# A nanobody on the helices of a hemerythrin domain

The starting design was a 115-residue nanobody set against a helical face of the hemerythrin HHE cation binding domain protein from Chrysiogenaceae.

Target sequence: MALIQELIHDHKELFCLLDEVRQLGVGNETGRQKLMGAKKALLAHLEKEDRHLYPKLEQASRQDPRLGKIYSSFASEMDEISRFAVAFFEHPWEEKNRLDFARDFGKLYATLRQRISREESILYREFEKLST

Starting nanobody: QVQLQESGGGLVQAGGSLRLSCAVSGITVSDARFYWYRQAPGKQRELVAIISRGGRTSYADSAKGRFTISRDNTKNTVYLQMDNLKPEDTAVYYCNALGGVELYWGQGTQVTVSS

All structures and binding outcomes here were predicted by computer, and none was measured. Residues are numbered sequentially along each chain, without an antibody numbering scheme.

In CDR1, Arg33 formed salt bridges with the target's Asp50 and Asp79, and Tyr35 hydrogen-bonded to its Ser82. From CDR2, Ile50 and Arg56 also met Asp79, while Arg53 lay against the target's Asp50 and Arg51. CDR3 brought Leu98, Val101 and Leu103 to the target's Leu43, Ala44, Val86 and Glu90, and framework residue Leu47 rested on its Arg83.

Each step changed the nanobody's parent sequence, meaning the best design up to that point, and was judged against it.

## The CDR2 tip and the CDR3 contacts

The first step was G54E, at a CDR2 glycine with no consistent target contact. The modelled interaction stayed about as strong, and the parent was kept. Glu54 hydrogen-bonded to the target's Tyr71, but a bond at the exposed rim may do little more than replace one with water.

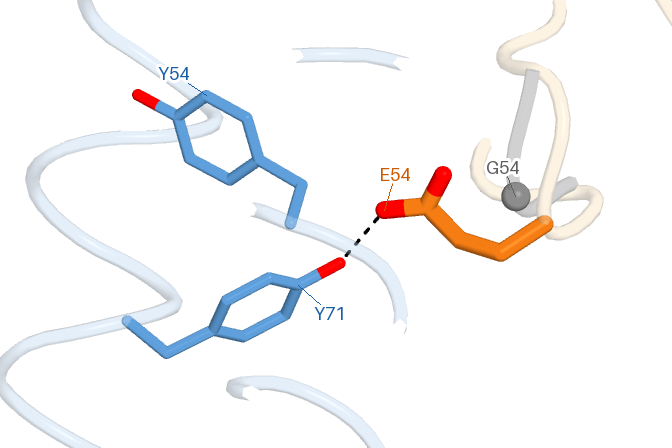
G54E near the target's Tyr54 and Tyr71, with the old side chain in gray, the new one in orange and target residues in blue. In every panel, a dashed line is a polar contact in that particular model; some don't hold up in repeat predictions, and the text doesn't count them.

L103G removed a CDR3 side chain that lay across the target's Leu43, Val86 and Glu90. This was expected to reduce affinity, so Leu103 stayed. The variant could not be placed on the target with confidence, which suggests that covering this largely nonpolar patch helped seat the nanobody.

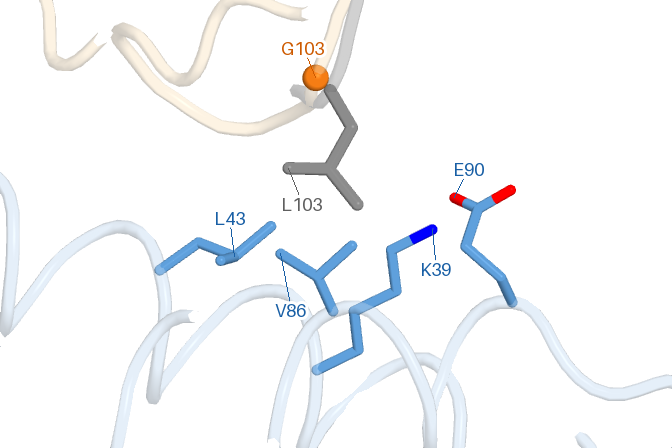
L103G laid onto the earlier design's pose, with the target's Lys39, Leu43, Val86 and Glu90.

The next step paired G54F, at the free CDR2 glycine, with V101Q, at a valine touching the target's Ala44. The result was expected to be a weaker binder and was dropped. No reliable binding pose emerged, so contacts could not explain the loss or assign it to either mutation.

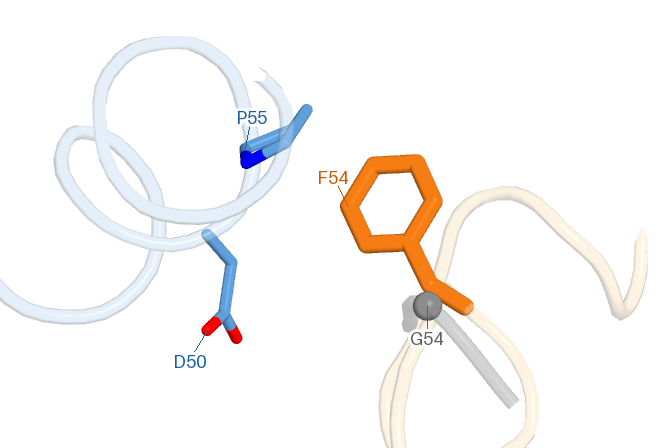
G54F beside the target's Asp50 and Pro55.

V101G took that same valine off the target's Ala44. The modelled interaction got stronger, and this variant became the parent sequence. Gly101 only grazed the target's Leu43, Ala44 and Glu47, so added contact is an unlikely explanation. Glycine may have let the loop adopt a backbone shape that a branched residue hindered.

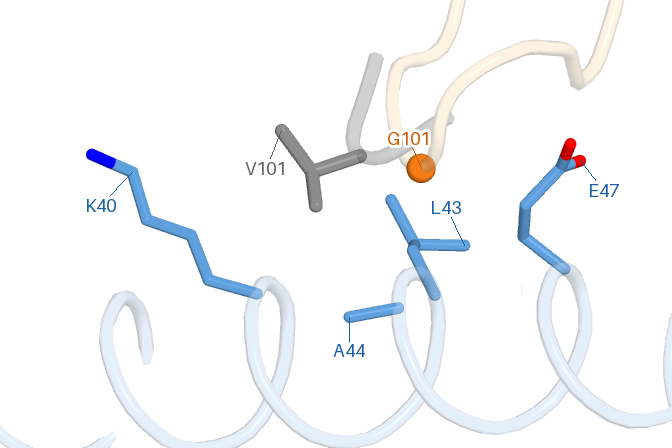
V101G facing the target's Lys40, Leu43, Ala44 and Glu47.

L98S put a small polar residue in place of a CDR3 leucine resting on the target's Leu43. Predicted affinity fell, and the leucine was retained. Ser98 hardly reached Leu43, and although the nanobody's Arg33 gained packing against Asp50, its Tyr35 lost the hydrogen bond to Ser82. Serine probably left a greasy spot poorly covered.

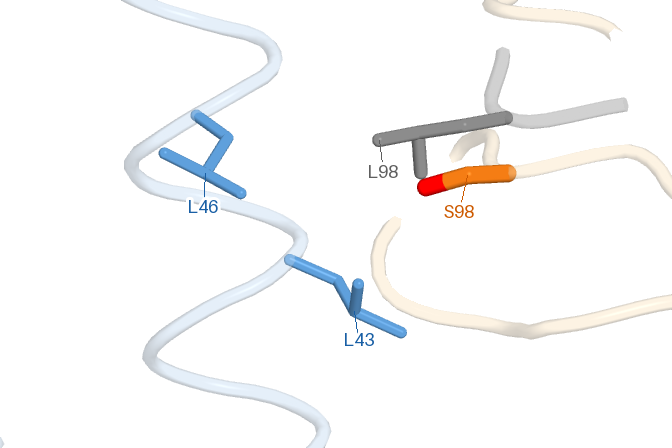
L98S with the target's Leu43 and Leu46.

## CDR1 and CDR2 around the target's Asp50 and Arg51

R53I replaced an arginine that lay against the target's Asp50 and Arg51 and hydrogen-bonded to the Asp50 backbone, with its positive charge close to that of Arg51. The mutation was expected to enhance affinity and joined V101G in the parent sequence.

Ile53 nestled against the target's Glu47, Asp50 and Arg51, and its backbone hydrogen-bonded to Asp50. The nanobody's Asp31 gained a salt bridge and a backbone hydrogen bond with Arg51, and its Glu102 paired with Lys40. Meanwhile its Tyr37 left Val86, and its Arg56 lost a bond to the Ala75 backbone. The likely benefit was relief from repulsion, together with a good fit against the carbon portions of charged side chains.

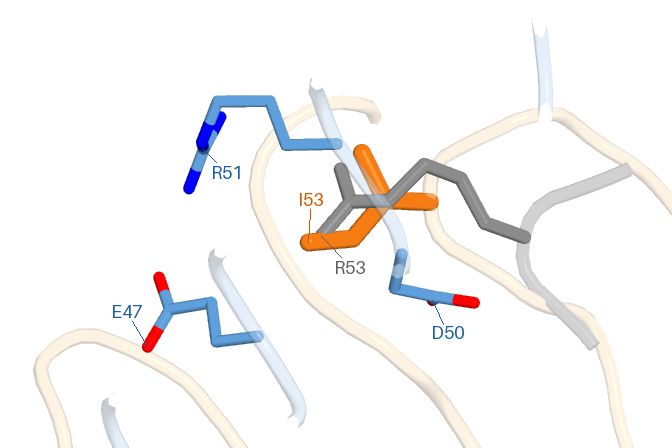
R53I among the target's Glu47, Asp50 and Arg51.

I53L and G54L came together, changing the new isoleucine and a glycine that just brushed the target's Asp50 and Pro55. The modelled interaction got weaker, and neither was kept. Leu54 reached the target's Tyr54, Pro55 and Glu58, but Leu53 touched only Asp50. The new rim contacts apparently did not make up for what was lost.

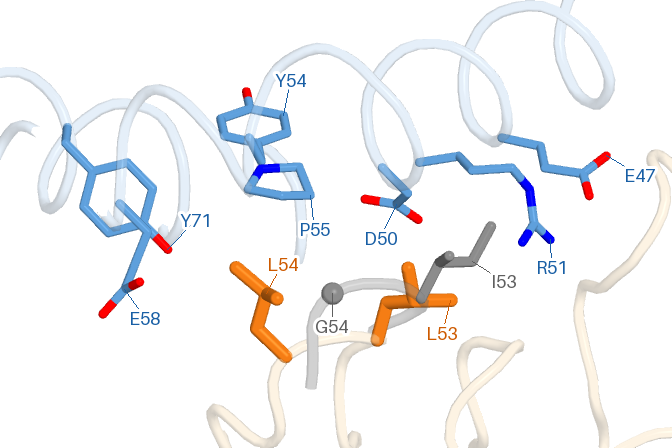
I53L and G54L with the target's Glu47, Asp50, Arg51, Tyr54, Pro55, Glu58 and Tyr71.

R33Y and I53F placed aromatic rings where Arg33 had bridged the target's Asp50 and Asp79 and where Ile53 had met Glu47, Asp50 and Arg51. This variant was expected to be a much weaker binder and was set aside. Phe53 kept the isoleucine's contacts, while Tyr33 leaned on the target's Asp50 and Met78 and hydrogen-bonded to Asp79. The nanobody's Arg56 picked up a salt bridge to Asp50. Losing the charge between the aspartates is a plausible cause, though the mutations were not separated.

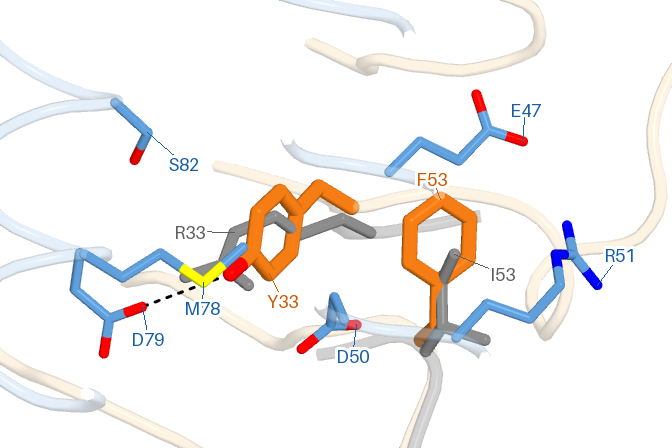
R33Y and I53F with the target's Glu47, Asp50, Arg51, Met78, Asp79 and Ser82.

D31F changed the CDR1 aspartate that held the target's Arg51 through a salt bridge and a backbone hydrogen bond. It was expected to reduce affinity, leaving the parent in place. Phe31 preserved only the backbone bond, which suggests that the charge pairing was useful in itself.

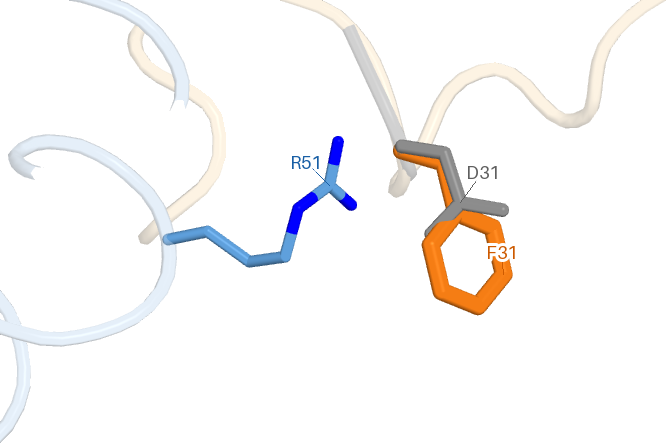
D31F next to the target's Arg51.

## CDR3 and CDR2 along the target's Glu47 and Asp79

G101R and L103D introduced charges into CDR3. In the parent, the Gly101 backbone now hydrogen-bonded to the target's Glu47, and Leu103 lay on its Lys39, Leu43 and Val86. The modelled interaction weakened, and the pair was discarded.

The nanobody shifted, with Arg101 reaching the target's Glu13, Lys40 and Ala41, and Asp103 touching Lys40. Its Arg33 gained contacts with Leu46 and Glu47, but the links from its Asp31 to Arg51 (the salt bridge), Tyr35 to Ser82 and Ile50 to Asp79 were lost. A new salt bridge to Glu13 seemingly could not repay that disruption.

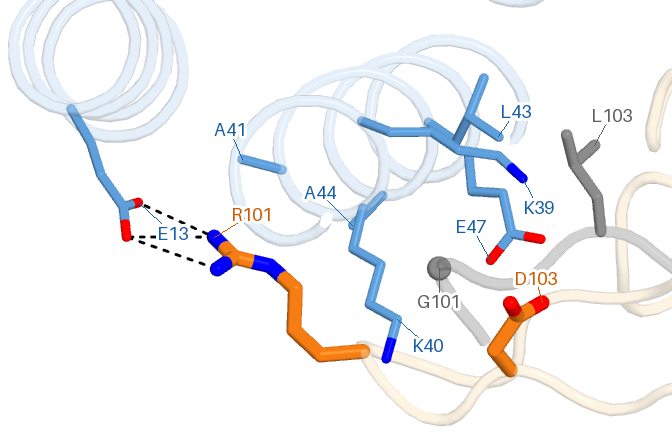
G101R and L103D with the target's Glu13, Lys39, Lys40, Ala41, Leu43, Ala44 and Glu47.

R56Y exchanged a CDR2 arginine that touched the target's Ala75 and formed a salt bridge with Asp79. Predicted affinity dropped sharply, so the arginine remained. Tyr56 still met Ala75, but the salt bridge was gone, as was the bond from the nanobody's Tyr35 to Ser82. A neutral ring seems a poor substitute beside this aspartate.

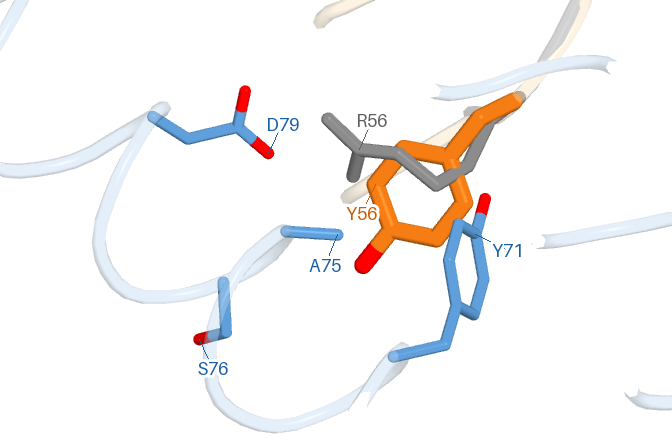
R56Y near the target's Tyr71, Ala75, Ser76 and Asp79.

I53D put an acid where isoleucine fitted against the target's Glu47, Asp50 and Arg51. The variant was expected to be a far weaker binder and went no further. Asp53 did form a salt bridge with Arg51, but it also sat against Asp50 and lost the Glu47 contact. With both signs of charge nearby, pairing with one neighbor probably meant repelling another.

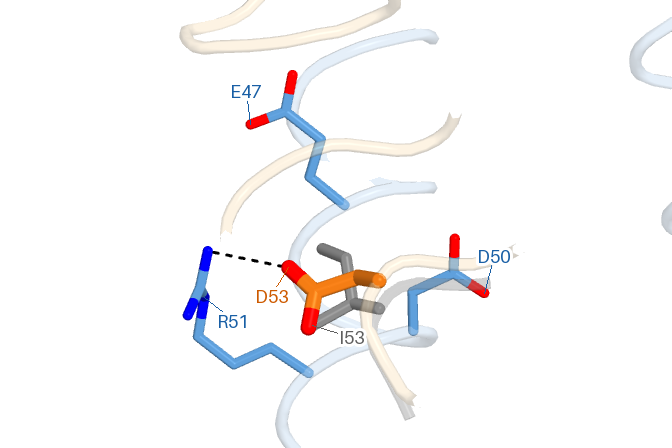
I53D among the target's Glu47, Asp50 and Arg51.

S58G removed a CDR2 hydroxyl that hydrogen-bonded to the target's Asp79. Expected affinity was essentially unchanged, and the parent stood. Gly58 scarcely reached Asp79, while the nanobody's Arg56 gained contact with Tyr71. The serine's bond may have mattered little, or the new contact may have offset its loss.

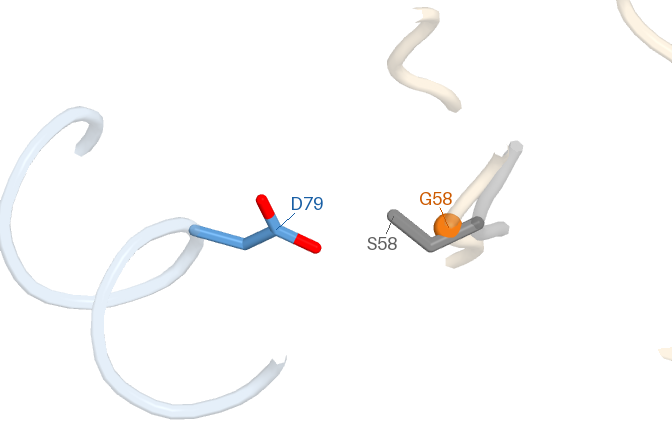
S58G beside the target's Asp79.

R56F and G100D altered both the arginine on the target's Ala75 and Asp79 and a CDR3 glycine whose backbone bonded to Glu47. The modelled interaction got much weaker, and both were rejected. Phe56 gave up its old partners for the target's Glu58. Asp100 kept the backbone bond but brought a negative charge close to Glu47. Either the lost salt bridge or the repulsion could have been responsible.

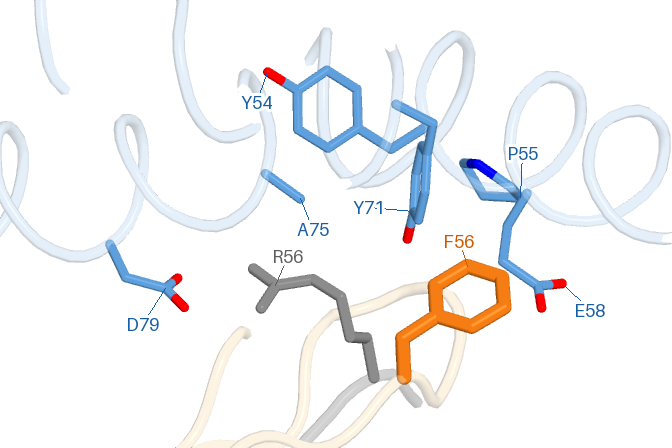
R56F with the target's Tyr54, Pro55, Glu58, Tyr71, Ala75 and Asp79.

G101V restored the original valine in place of the glycine bonded to the target's Glu47. This was expected to reduce affinity, so Gly101 stayed. Val101 touched the target's Lys40 and Ala44 but lacked the backbone bond, and the nanobody's Glu102 lost its salt bridge to Lys40. As with V101G, a close backbone approach appeared more valuable than side-chain contact.

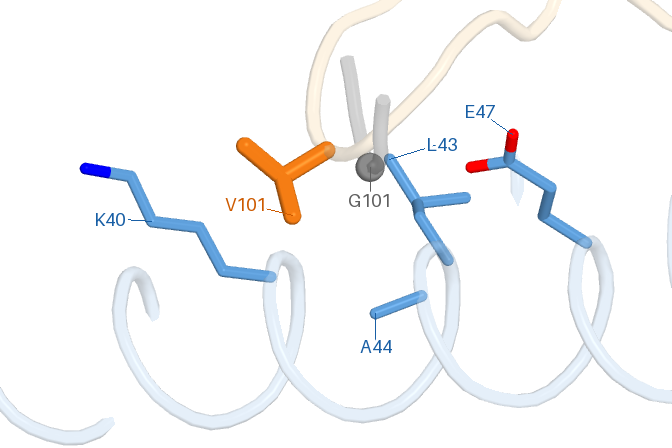
G101V facing the target's Lys40, Leu43, Ala44 and Glu47.

R56K kept the positive charge at the position touching the target's Ala75 and Asp79. The modelled interaction got weaker, and the mutation was not carried forward. Lys56 made the same kinds of contact with both residues, so the contacts alone do not explain this. Arginine's flat guanidinium group may grip a carboxylate better than lysine's amine.

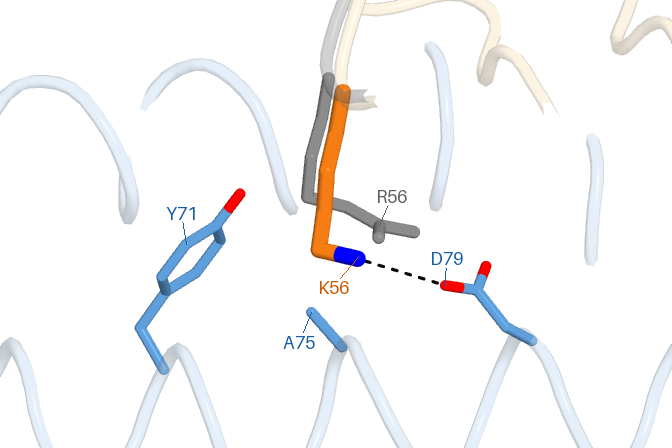
R56K near the target's Tyr71, Ala75 and Asp79.

## The CDR2 contacts and the target's Val86 patch

I53L, this time alone, swapped the residue on the target's Glu47, Asp50 and Arg51 for its isomer. The variant was expected to be a weaker binder, and isoleucine was kept. Leu53 touched Asp50 and Arg51 but lost both the Glu47 contact and the backbone bond to Asp50. The two side chains are similarly hydrophobic, so the position of the branch probably mattered.

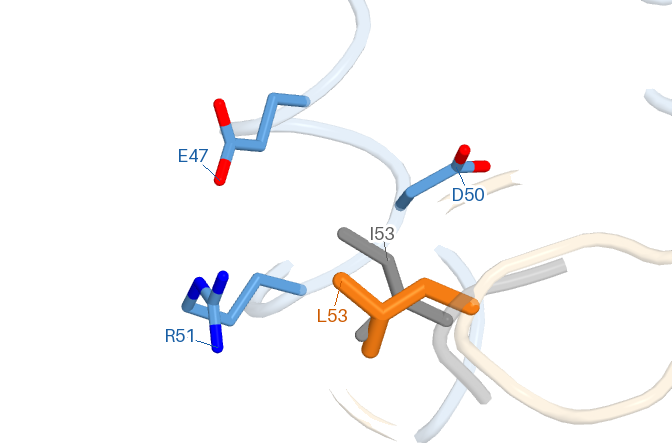
I53L among the target's Glu47, Asp50 and Arg51.

S58N and L103F changed the serine bonded to the target's Asp79 and the leucine lying on its Lys39, Leu43 and Val86. The modelled interaction got much stronger, and both mutations entered the parent sequence.

Asn58 maintained the hydrogen bond to Asp79, while Phe103 settled on the target's Val86, Phe89 and Glu90. The nanobody's Tyr35 traded Ser82 for the Asp79 backbone and Arg83, and its Arg56 gained Tyr71. Its Leu98 left Leu43, and its Glu102 parted from Lys40. Aromatic packing against Phe89 is an appealing explanation, but neither mutation was tried alone, so the gain belongs to the pair.

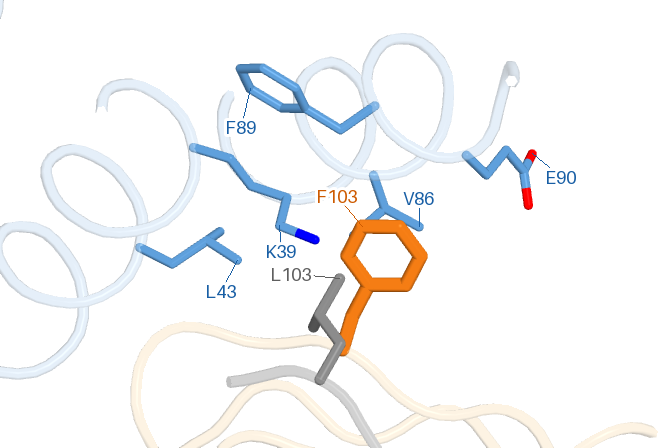
L103F with the target's Lys39, Leu43, Val86, Phe89 and Glu90.

## The whole interface

The best design carried R53I, S58N, V101G and L103F. It was expected to be a much stronger binder than the starting nanobody, and its interface was predicted with confidence.

Final nanobody: QVQLQESGGGLVQAGGSLRLSCAVSGITVSDARFYWYRQAPGKQRELVAIISIGGRTNYADSAKGRFTISRDNTKNTVYLQMDNLKPEDTAVYYCNALGGGEFYWGQGTQVTVSS

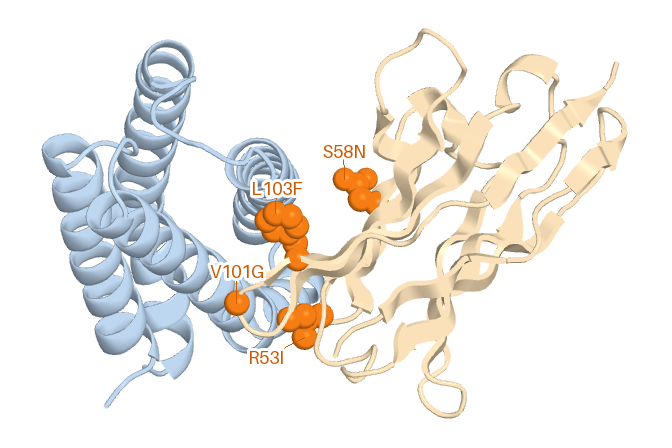
The final complex, with the target in pale blue, the nanobody in pale orange and the side chains that differ from the start as orange spheres.

The predictions favor positive charge facing the target's Asp50 and Asp79, supplied by the nanobody's Arg33 and Arg56. The evidence is clearest at position 56, where even lysine fell short. They also favor an acid at position 31 to pair with the target's Arg51, and isoleucine at 53 to fit against its Glu47, Asp50 and Arg51.

In CDR3, they favor glycines at 100 and 101, whose backbones bond to the target's Glu47, and hydrophobic side chains at 98 and 103 over its Val86 patch. Phe103 did best, in company with Asn58 on Asp79. In the final model, the nanobody's Glu102 paired with the target's Lys39, and framework residues Arg45 and Trp105 engaged Glu90, though these positions were never varied.

The predictions argue against a charge at position 53, aromatic replacements for the arginines, bulk at 101, and small or polar residues at 98 and 103. Extra rim contacts from position 54 brought no predicted gain in the variants tried.